# A helical minibinder against the putative tautomerase YolI

The starting design was a 72-residue minibinder of three helices, two of which lay against its target, the putative tautomerase YolI from Actinomycetota.

Target sequence: MPLVRIDVNEGRSRDELQLLSRGIHDAILAEYAIPERDYFHILTEHPAGQIFAQDAGLGFERTRGVVMIQIFTQGGRSQEAKQRLFAAVAGKLSEVGVAGEDVFIGYAENTAGDWSFGFGRAQYVTGELAVPKK

Starting binder sequence: SRRLQELIRFIRRRADRIPLGNKEFFRAVRVALRLAKRAMAQGRSLRAIKAIIRRYLRRVRRRAARAARRRQ

Backbone model:
């Protein structure tokens, strides 16, 4: 599991939006051992002027092309694995025209027992789903 | 790749200076990227690829300026 939220400014075509989501998923598949269909993304377009993405002191500027990404998943991946994931996401998104300056990623962790995939059951706890290897 | 990342930064910086709506901006970036990828596949130098991108974006700028005059 990860649950991914993707927030962008309006203006991309439907196909471009699908490529953004797919690129992020392919980066997760390349770095994490999750099932290929473990794909749970929410992509939201926003009217112009509603995403605020400035600078925390790194000395570069973002554009209206900014892609704000929240990755929420169970913990247990190493810092090195997360860093490879961040690089892989930026790499995949560059293939569809997103500059590295415009890729913003937040990463939040819970536990395997904190997921219900449906039916009100915690399928990682019941054993109905195997917890992905680290 | 490093070359692709540099070309994307080059495209985006120049396209962002053109007074475009968001749809036109993303379209311009998409087309410029397609031109860049084709030129890379042909083995063109980074300098030559940037020249191709500049020519395309100059046409985009001209279209944007013409559209702005018609709205006035």
């Amino acid at each position: 599991m990860p649950l991914v939220r993707i927030d962008v400014n309006e203006g991309r075509s439907r196909d471009e939006l699908q490529l953004l989501s797919r690129g992020i998923h392919d980066a997760i598949l390349a770095e994490y051992a999750i099932p290929e269909r473990d794909y749970f993304h929410i992509l939201t377009e926003h009217p112009a002027g509603q995403i605020f993405a400035q600078d925390a002191g790194l000395g570069f500027e973002r554009t209206r092309g900014v892609v704000m990404i929240q990755i929420f998943t169970q913990g247990g991946r190493s810092q090195e694995a997360k860093q490879r994931l961040f690089a892989a996401v930026a790499g995949k998104l560059s293939e569809v025209g997103v500059a590295g300056e415009d890729v913003f990623i937040g990463y939040a962790e819970n536990t395997a027992g904190d997921w219900s995939f449906g039916f009100g059951r915690a399928q990682y706890v019941t054993g109905e789903l195997a917890v992905p290897k680290k | 790749s490093r070359r692709l990342q540099e070309l994307i930064r080059f495209i985006r910086r120049r396209a962002d200076r053109i007074p475009l709506g968001n749809k036109e901006f993303f379209r311009a970036v998409r087309v410029a990227l397609r031109l860049a990828k084709r030129a890379m596949a042909q083995g063109r130098s980074l300098r030559a690829i940037k020249a191709i991108i500049r020519r395309y974006l100059r046409r985009v700028r001209r279209r944007a300026a013409r559209a702005a005059r018609r709205r006035q």

The binder's first helix rested on the target's Gly97–Ala99 loop and the nearby Glu101 and Asp102. The end of that helix, the following loop and the start of the second helix gathered around target Arg64, while the second helix also covered target Gly11 and Arg12. Every structure and binding effect described here was a computational prediction, not a measurement.

Below, substitutions are always in the binder, and the target's residues are marked as such. Each variant was made from, and compared with, the best design so far, called the incumbent.

## Around the target's Gly11 and Arg64 loops

The first variant changed Phe26, whose ring lay on target Gly11, Arg12 and Gly65, to Asn. With this substitution, predicted binding was greatly reduced, and no reliable placement of the binder emerged. Glycines leave the backbone open to a flat ring, and a small polar amide probably could not cover that surface.

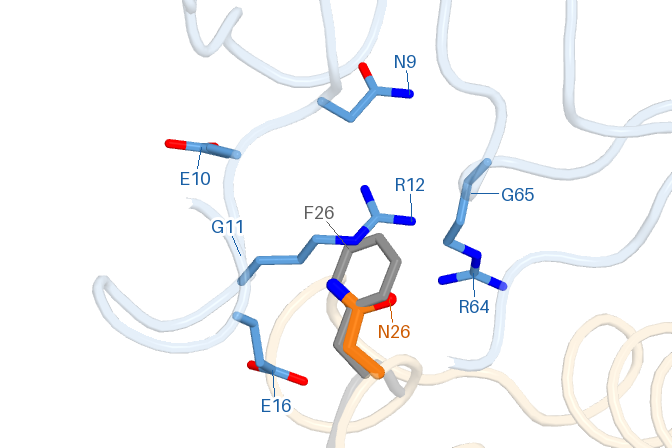
Phe26 to Asn near target Gly11, Arg12 and Gly65, with the old side chain gray, the new one orange and target residues blue. Dashes in these pictures mark polar contacts in a single prediction; the description keeps to bonds found in a majority of the models.

The binder was next altered by Asp16 to Asn, at a residue that touched target Thr63 and formed a salt bridge with target Arg64. Its modelled grip stayed about as it was, and Asp was retained. Asn preserved the threonine contact without the salt bridge, suggesting that the charge pair contributed little.

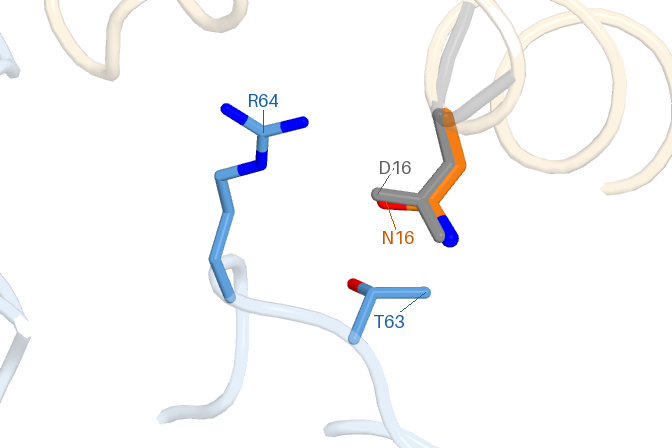
Asp16 to Asn beside target Thr63 and Arg64.

## The face of the first helix

Ile8, which rested against target Ser94, Gly97 and Ala99, was changed to Val. Relative to the incumbent, computed binding improved greatly, and Val8 was carried forward. It met target Gly97, Val98 and Ala99. Elsewhere, binder Val29 reached target Gly97 and binder Arg12 gained contacts with target Glu61 and Glu101, although binder Asn22 lost its hydrogen bond to target Arg64. The shorter side chain may have let both helices settle more snugly.

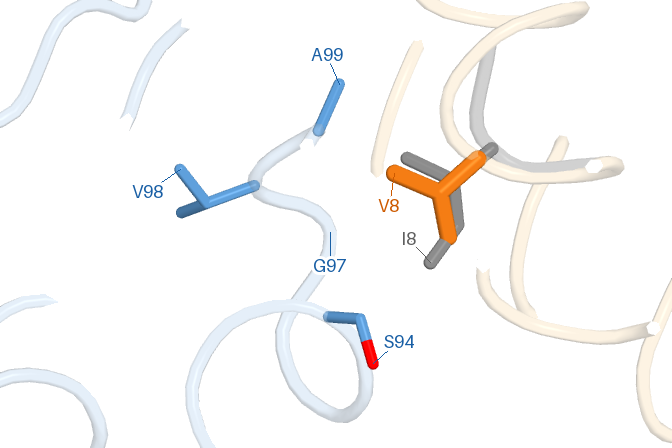
Ile8 to Val against target Ser94, Gly97, Val98 and Ala99.

Arg2 to Ala, Phe10 to Leu, Arg12 to Ala and Arg38 to Lys came together. Of these residues, only Arg12 had steadily engaged the target, touching its Thr63 and Ala99, hydrogen-bonding to its Glu61 backbone and pairing with its Glu101. The set appeared to improve predicted binding greatly, and this variant became the incumbent. Ala12 merely grazed the target, while binder Asp16 gained a hydrogen bond to the backbone of target Arg64. Removing the long arginine plausibly allowed a closer fit, though no substitution was tested alone.

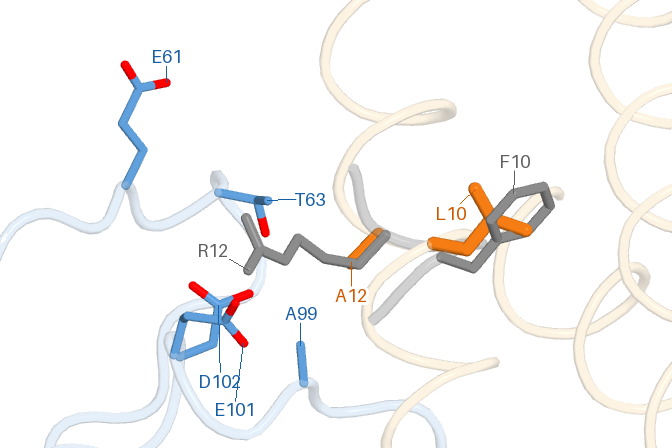
Arg12 to Ala and Phe10 to Leu, with target Glu61, Thr63, Ala99 and Glu101.

## The binder's loop and second helix

One variant combined Asp16 to Glu, Ile18 to Thr, Leu20 to Pro and Phe25 to Asn. The first three residues had hydrogen-bonded to target Arg64 through their backbones, and Phe25 had lain against target Arg64 and Gly65. With these applied, expected binding fell sharply, and the binder's position became uncertain. Proline may have distorted the loop, or the lost ring may have mattered more.

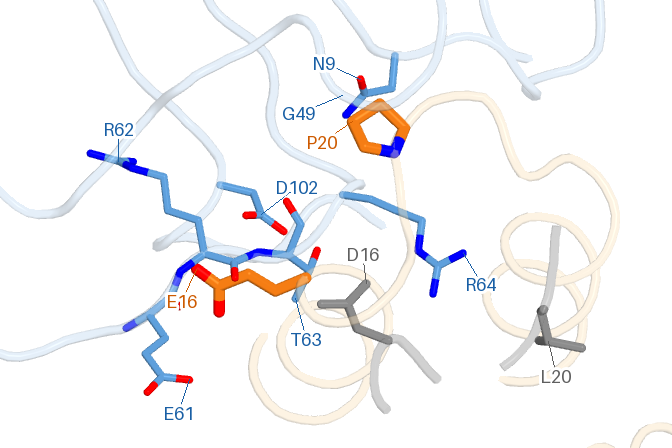
Asp16 to Glu and Leu20 to Pro, laid onto the incumbent's pose near target Thr63 and Arg64.

The binder was then altered by Arg13 to Ile, Lys23 to Met, Phe25 to Asn and Phe26 to Leu. Arg13 had brushed target Thr63 and Glu101, Lys23 had touched target Gly11, and the rings had covered the target's Gly11 and Arg64 loops. The modelled grip loosened severely, leaving no dependable arrangement. Losing both rings was a likely but unproven cause.

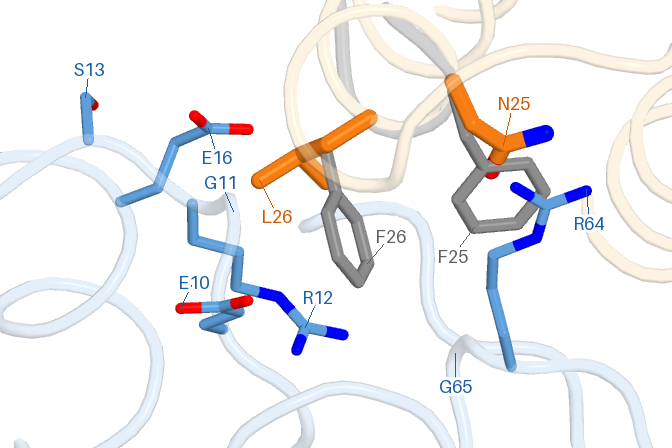
Phe26 to Leu and Phe25 to Asn, superimposed on the incumbent's pose by target Gly11, Arg64 and Gly65.

## Beside target Thr63 and Arg64

Ala12, in only faint contact with target Thr63, Ala99 and Asp102, was changed to Gln. Against the incumbent, predicted binding deteriorated. Gln made hydrogen bonds to target Asp102 and the backbone of target Ala99, but binder Asp16 lost its bond to the backbone of target Arg64. A longer side chain here seemed to gain local contacts at its neighbour's expense.

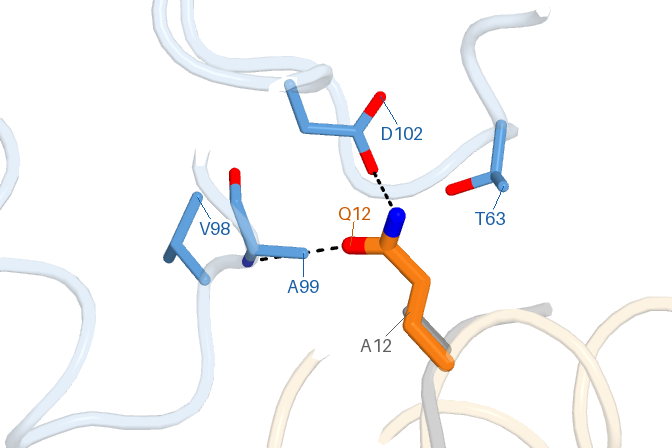
Ala12 to Gln among target Thr63, Ala99 and Asp102.

Asp16 to Trp replaced a residue that touched target Thr63 and held target Arg64 by hydrogen bonds and a salt bridge. The substitution appeared to impair computed binding. Trp leaned on both residues but made none of those polar bonds. Since Asn had earlier been tolerated, bulk or lost hydrogen bonding was a likelier cause than lost charge.

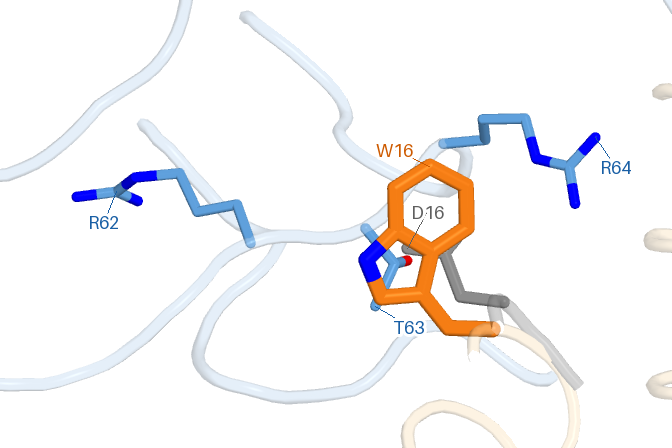
Asp16 to Trp beside target Arg62, Thr63 and Arg64.

Next came Asp16 to Lys, Ile18 to Glu, Gly21 to Glu and Asn22 to Tyr. Asp16 and Ile18 had bonded to target Arg64, Gly21 had skimmed it, and Asn22 had hydrogen-bonded to the backbone of target Glu10. With these in place, predicted binding was reduced. Lys16 paired with target Glu61, Glu18 kept the backbone bond, Glu21 found no steady partner, and Tyr22 spread over target Asn9, Glu10, Ala48 and Arg64. The new contacts perhaps failed to repay the bonds lost with Asp16 and Asn22.

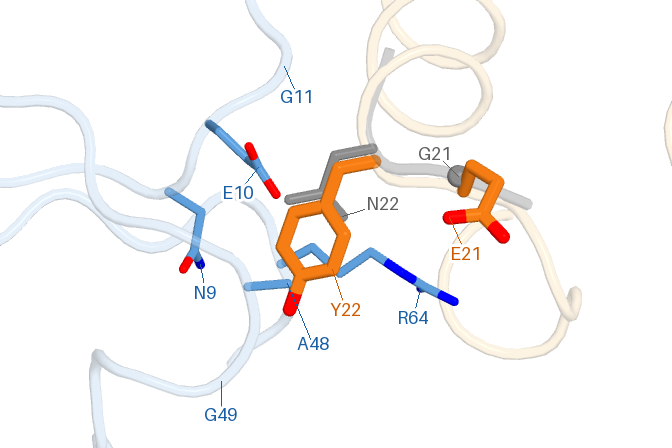
Asn22 to Tyr and Gly21 to Glu near target Asn9, Glu10, Ala48 and Arg64.

Another variant carried Leu4 to Gln, Arg9 to Lys, Asp16 to Leu and Phe25 to Glu. Leu4 had touched target Glu95, Arg9 had paired with target Glu101, and the other two had flanked target Arg64. The computed grip was much looser. Gln4 bonded to target Ser94 and Glu25 paired with target Arg64, but Lys9 and Leu16 made no salt bridges, and binder Leu20 and Asn22 lost their hydrogen bonds. A new charge pair apparently could not make up for the disturbed fit around the loop.

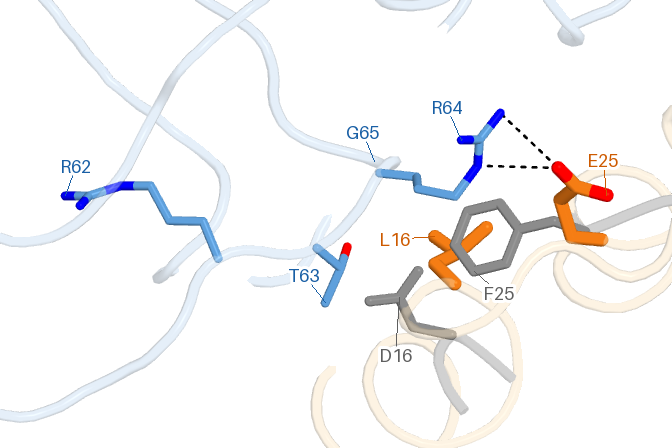
Asp16 to Leu and Phe25 to Glu around target Thr63, Arg64 and Gly65.

## The target's Ser94–Ala99 stretch and Arg64 loop

Val8 to Pro and Phe25 to Tyr were joined by Ala48 to Thr and Ala68 to Arg. Val8 had sat on target Gly97–Ala99 and Phe25 on target Arg64 and Gly65, while neither alanine had a steady contact. Relative to the incumbent, modelled binding declined. Pro8 reached only target Ser94 and Gly97, Tyr25 traded target Gly65 for a hydrogen bond to target Thr63, and binder Leu4 and Val29 lost their contacts. Proline, a poor helix former, may have unsettled the first helix.

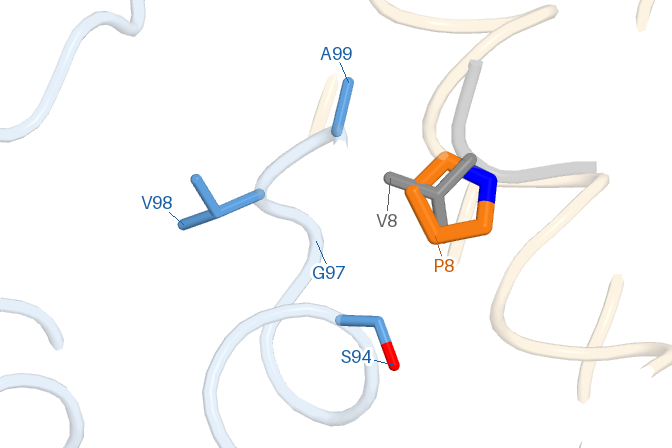
Val8 to Pro against target Ser94, Gly97, Val98 and Ala99.

Leu20 to Met changed a loop residue whose backbone bonded to target Arg64. It appeared to have little effect on predicted binding, and Leu stayed. Met made the same bond, as might be expected of a main-chain interaction.

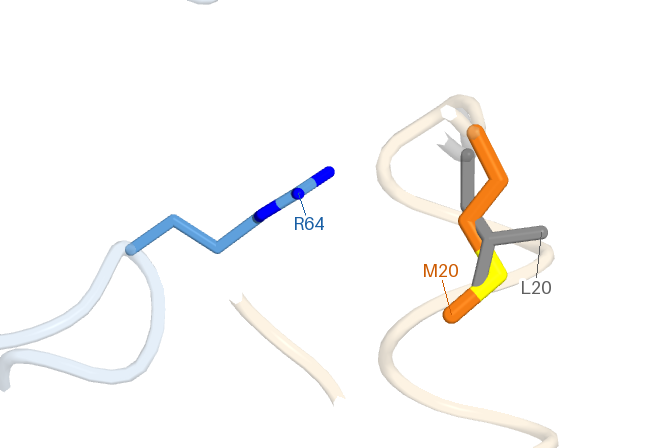
Leu20 to Met beside target Arg64.

Ile18 to Val and Phe25 to Asp, both at contacts with target Arg64, accompanied Leu33 to Met and Lys37 to Gln. Leu33 had rested on target Val96, and Lys37 had bonded to the backbone of target Glu95. With all four applied, expected binding dropped steeply, and the complex could not be modelled with confidence. Replacing the ring of Phe25 was again a suspect, though not an isolated one.

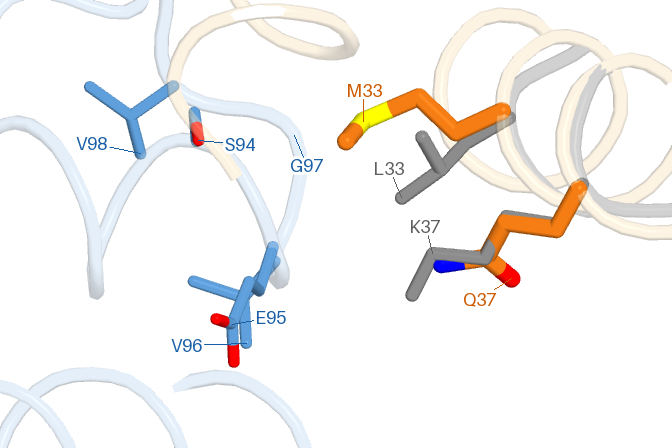
Leu33 to Met and Lys37 to Gln, laid onto the incumbent's pose near target Glu95 and Val96.

The binder was altered by Gln5 to Asp, where it had lightly brushed target Gly91 and Ser94. Its predicted grip remained much the same, and the incumbent stood. Asp gained a hydrogen bond to that serine, probably worth little at an edge where water could compete.

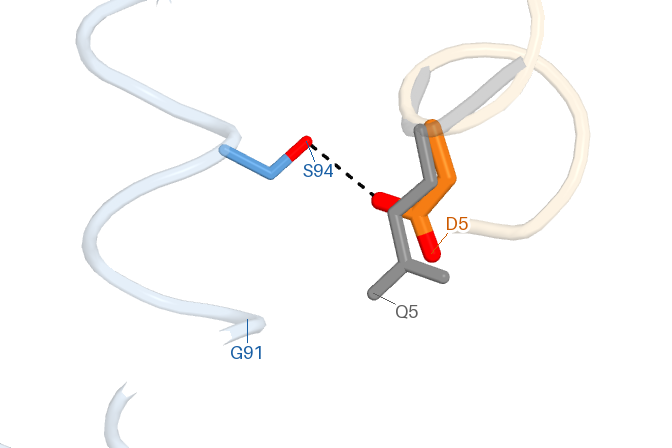
Gln5 to Asp near target Gly91 and Ser94.

## Across both contact helices

Leu10 to Phe and Ala12 to Arg, both reversions, were combined with Lys23 to Arg and Ala65 to Arg. Ala12 had grazed the target and Lys23 had touched target Gly11, while the others had no lasting contact. Compared with the incumbent, computed binding deteriorated greatly. Binder Arg12 regained its salt bridge to target Glu101, but Asp16 lost hydrogen bonds to target Arg64, and Arg23 scarcely reached target Gly11. As with Gln, bulk at position 12 seemed to interfere with Asp16.

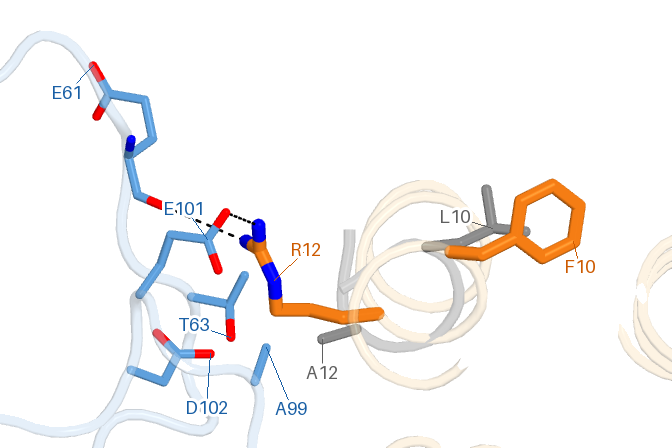
Ala12 to Arg and Leu10 to Phe, with target Thr63, Ala99 and Glu101.

Val8 to Met, Arg13 to His, Lys23 to Arg and Phe26 to Glu were made together. Val8 had met target Gly97–Ala99, Arg13 had skimmed target Thr63 and Glu101, and the other two had shared target Gly11. The combination appeared to impair predicted binding severely, and no trustworthy placement was found. The result echoed Phe26 to Asn, although a longer residue at position 8 may have contributed.

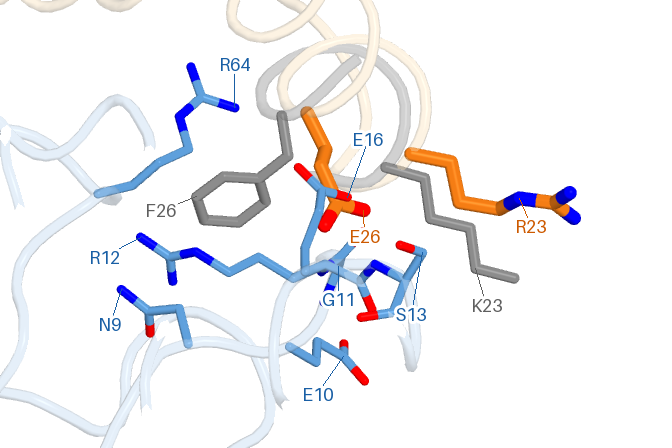
Phe26 to Glu and Lys23 to Arg, superimposed on the incumbent's pose by target Gly11, Arg12 and Glu16.

## The interface as a whole

The best design carried Ile8 to Val together with Arg2 to Ala, Phe10 to Leu, Arg12 to Ala and Arg38 to Lys. It was predicted to bind far better than the start, through a confidently modelled interface.

Final binder sequence: SARLQELVRLIARRADRIPLGNKEFFRAVRVALRLAKKAMAQGRSLRAIKAIIRRYLRRVRRRAARAARRRQ

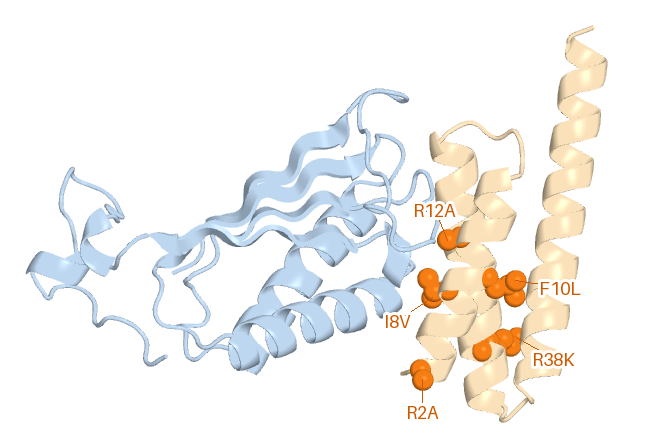
The final complex, with the target pale blue, the binder pale orange and side chains that differ from the start as orange spheres.

The predictions favored compact side chains on the binder's first helix: Val at position 8 against target Gly97–Ala99, and Ala at 12, which apparently left room for Asp16 to hydrogen-bond with target Arg64. The backbone at binder positions 18 and 20 held that same arginine. They also favored Phe26 over target Gly11 and Gly65 and, on the evidence of combined substitutions only, Phe25 against target Arg64. Binder Arg9 and Arg30 supplied salt bridges to target Glu101 and Glu16, and Val29 and Leu33 covered target Gly97 and Val96, though none of these was tested alone.

The predictions disfavored polar replacements for the two rings, long side chains at 12, Trp at 16 and, less certainly, proline at 8 or 20. Added contacts generally did not pay when they came at the cost of the hydrogen bonds around target Arg64.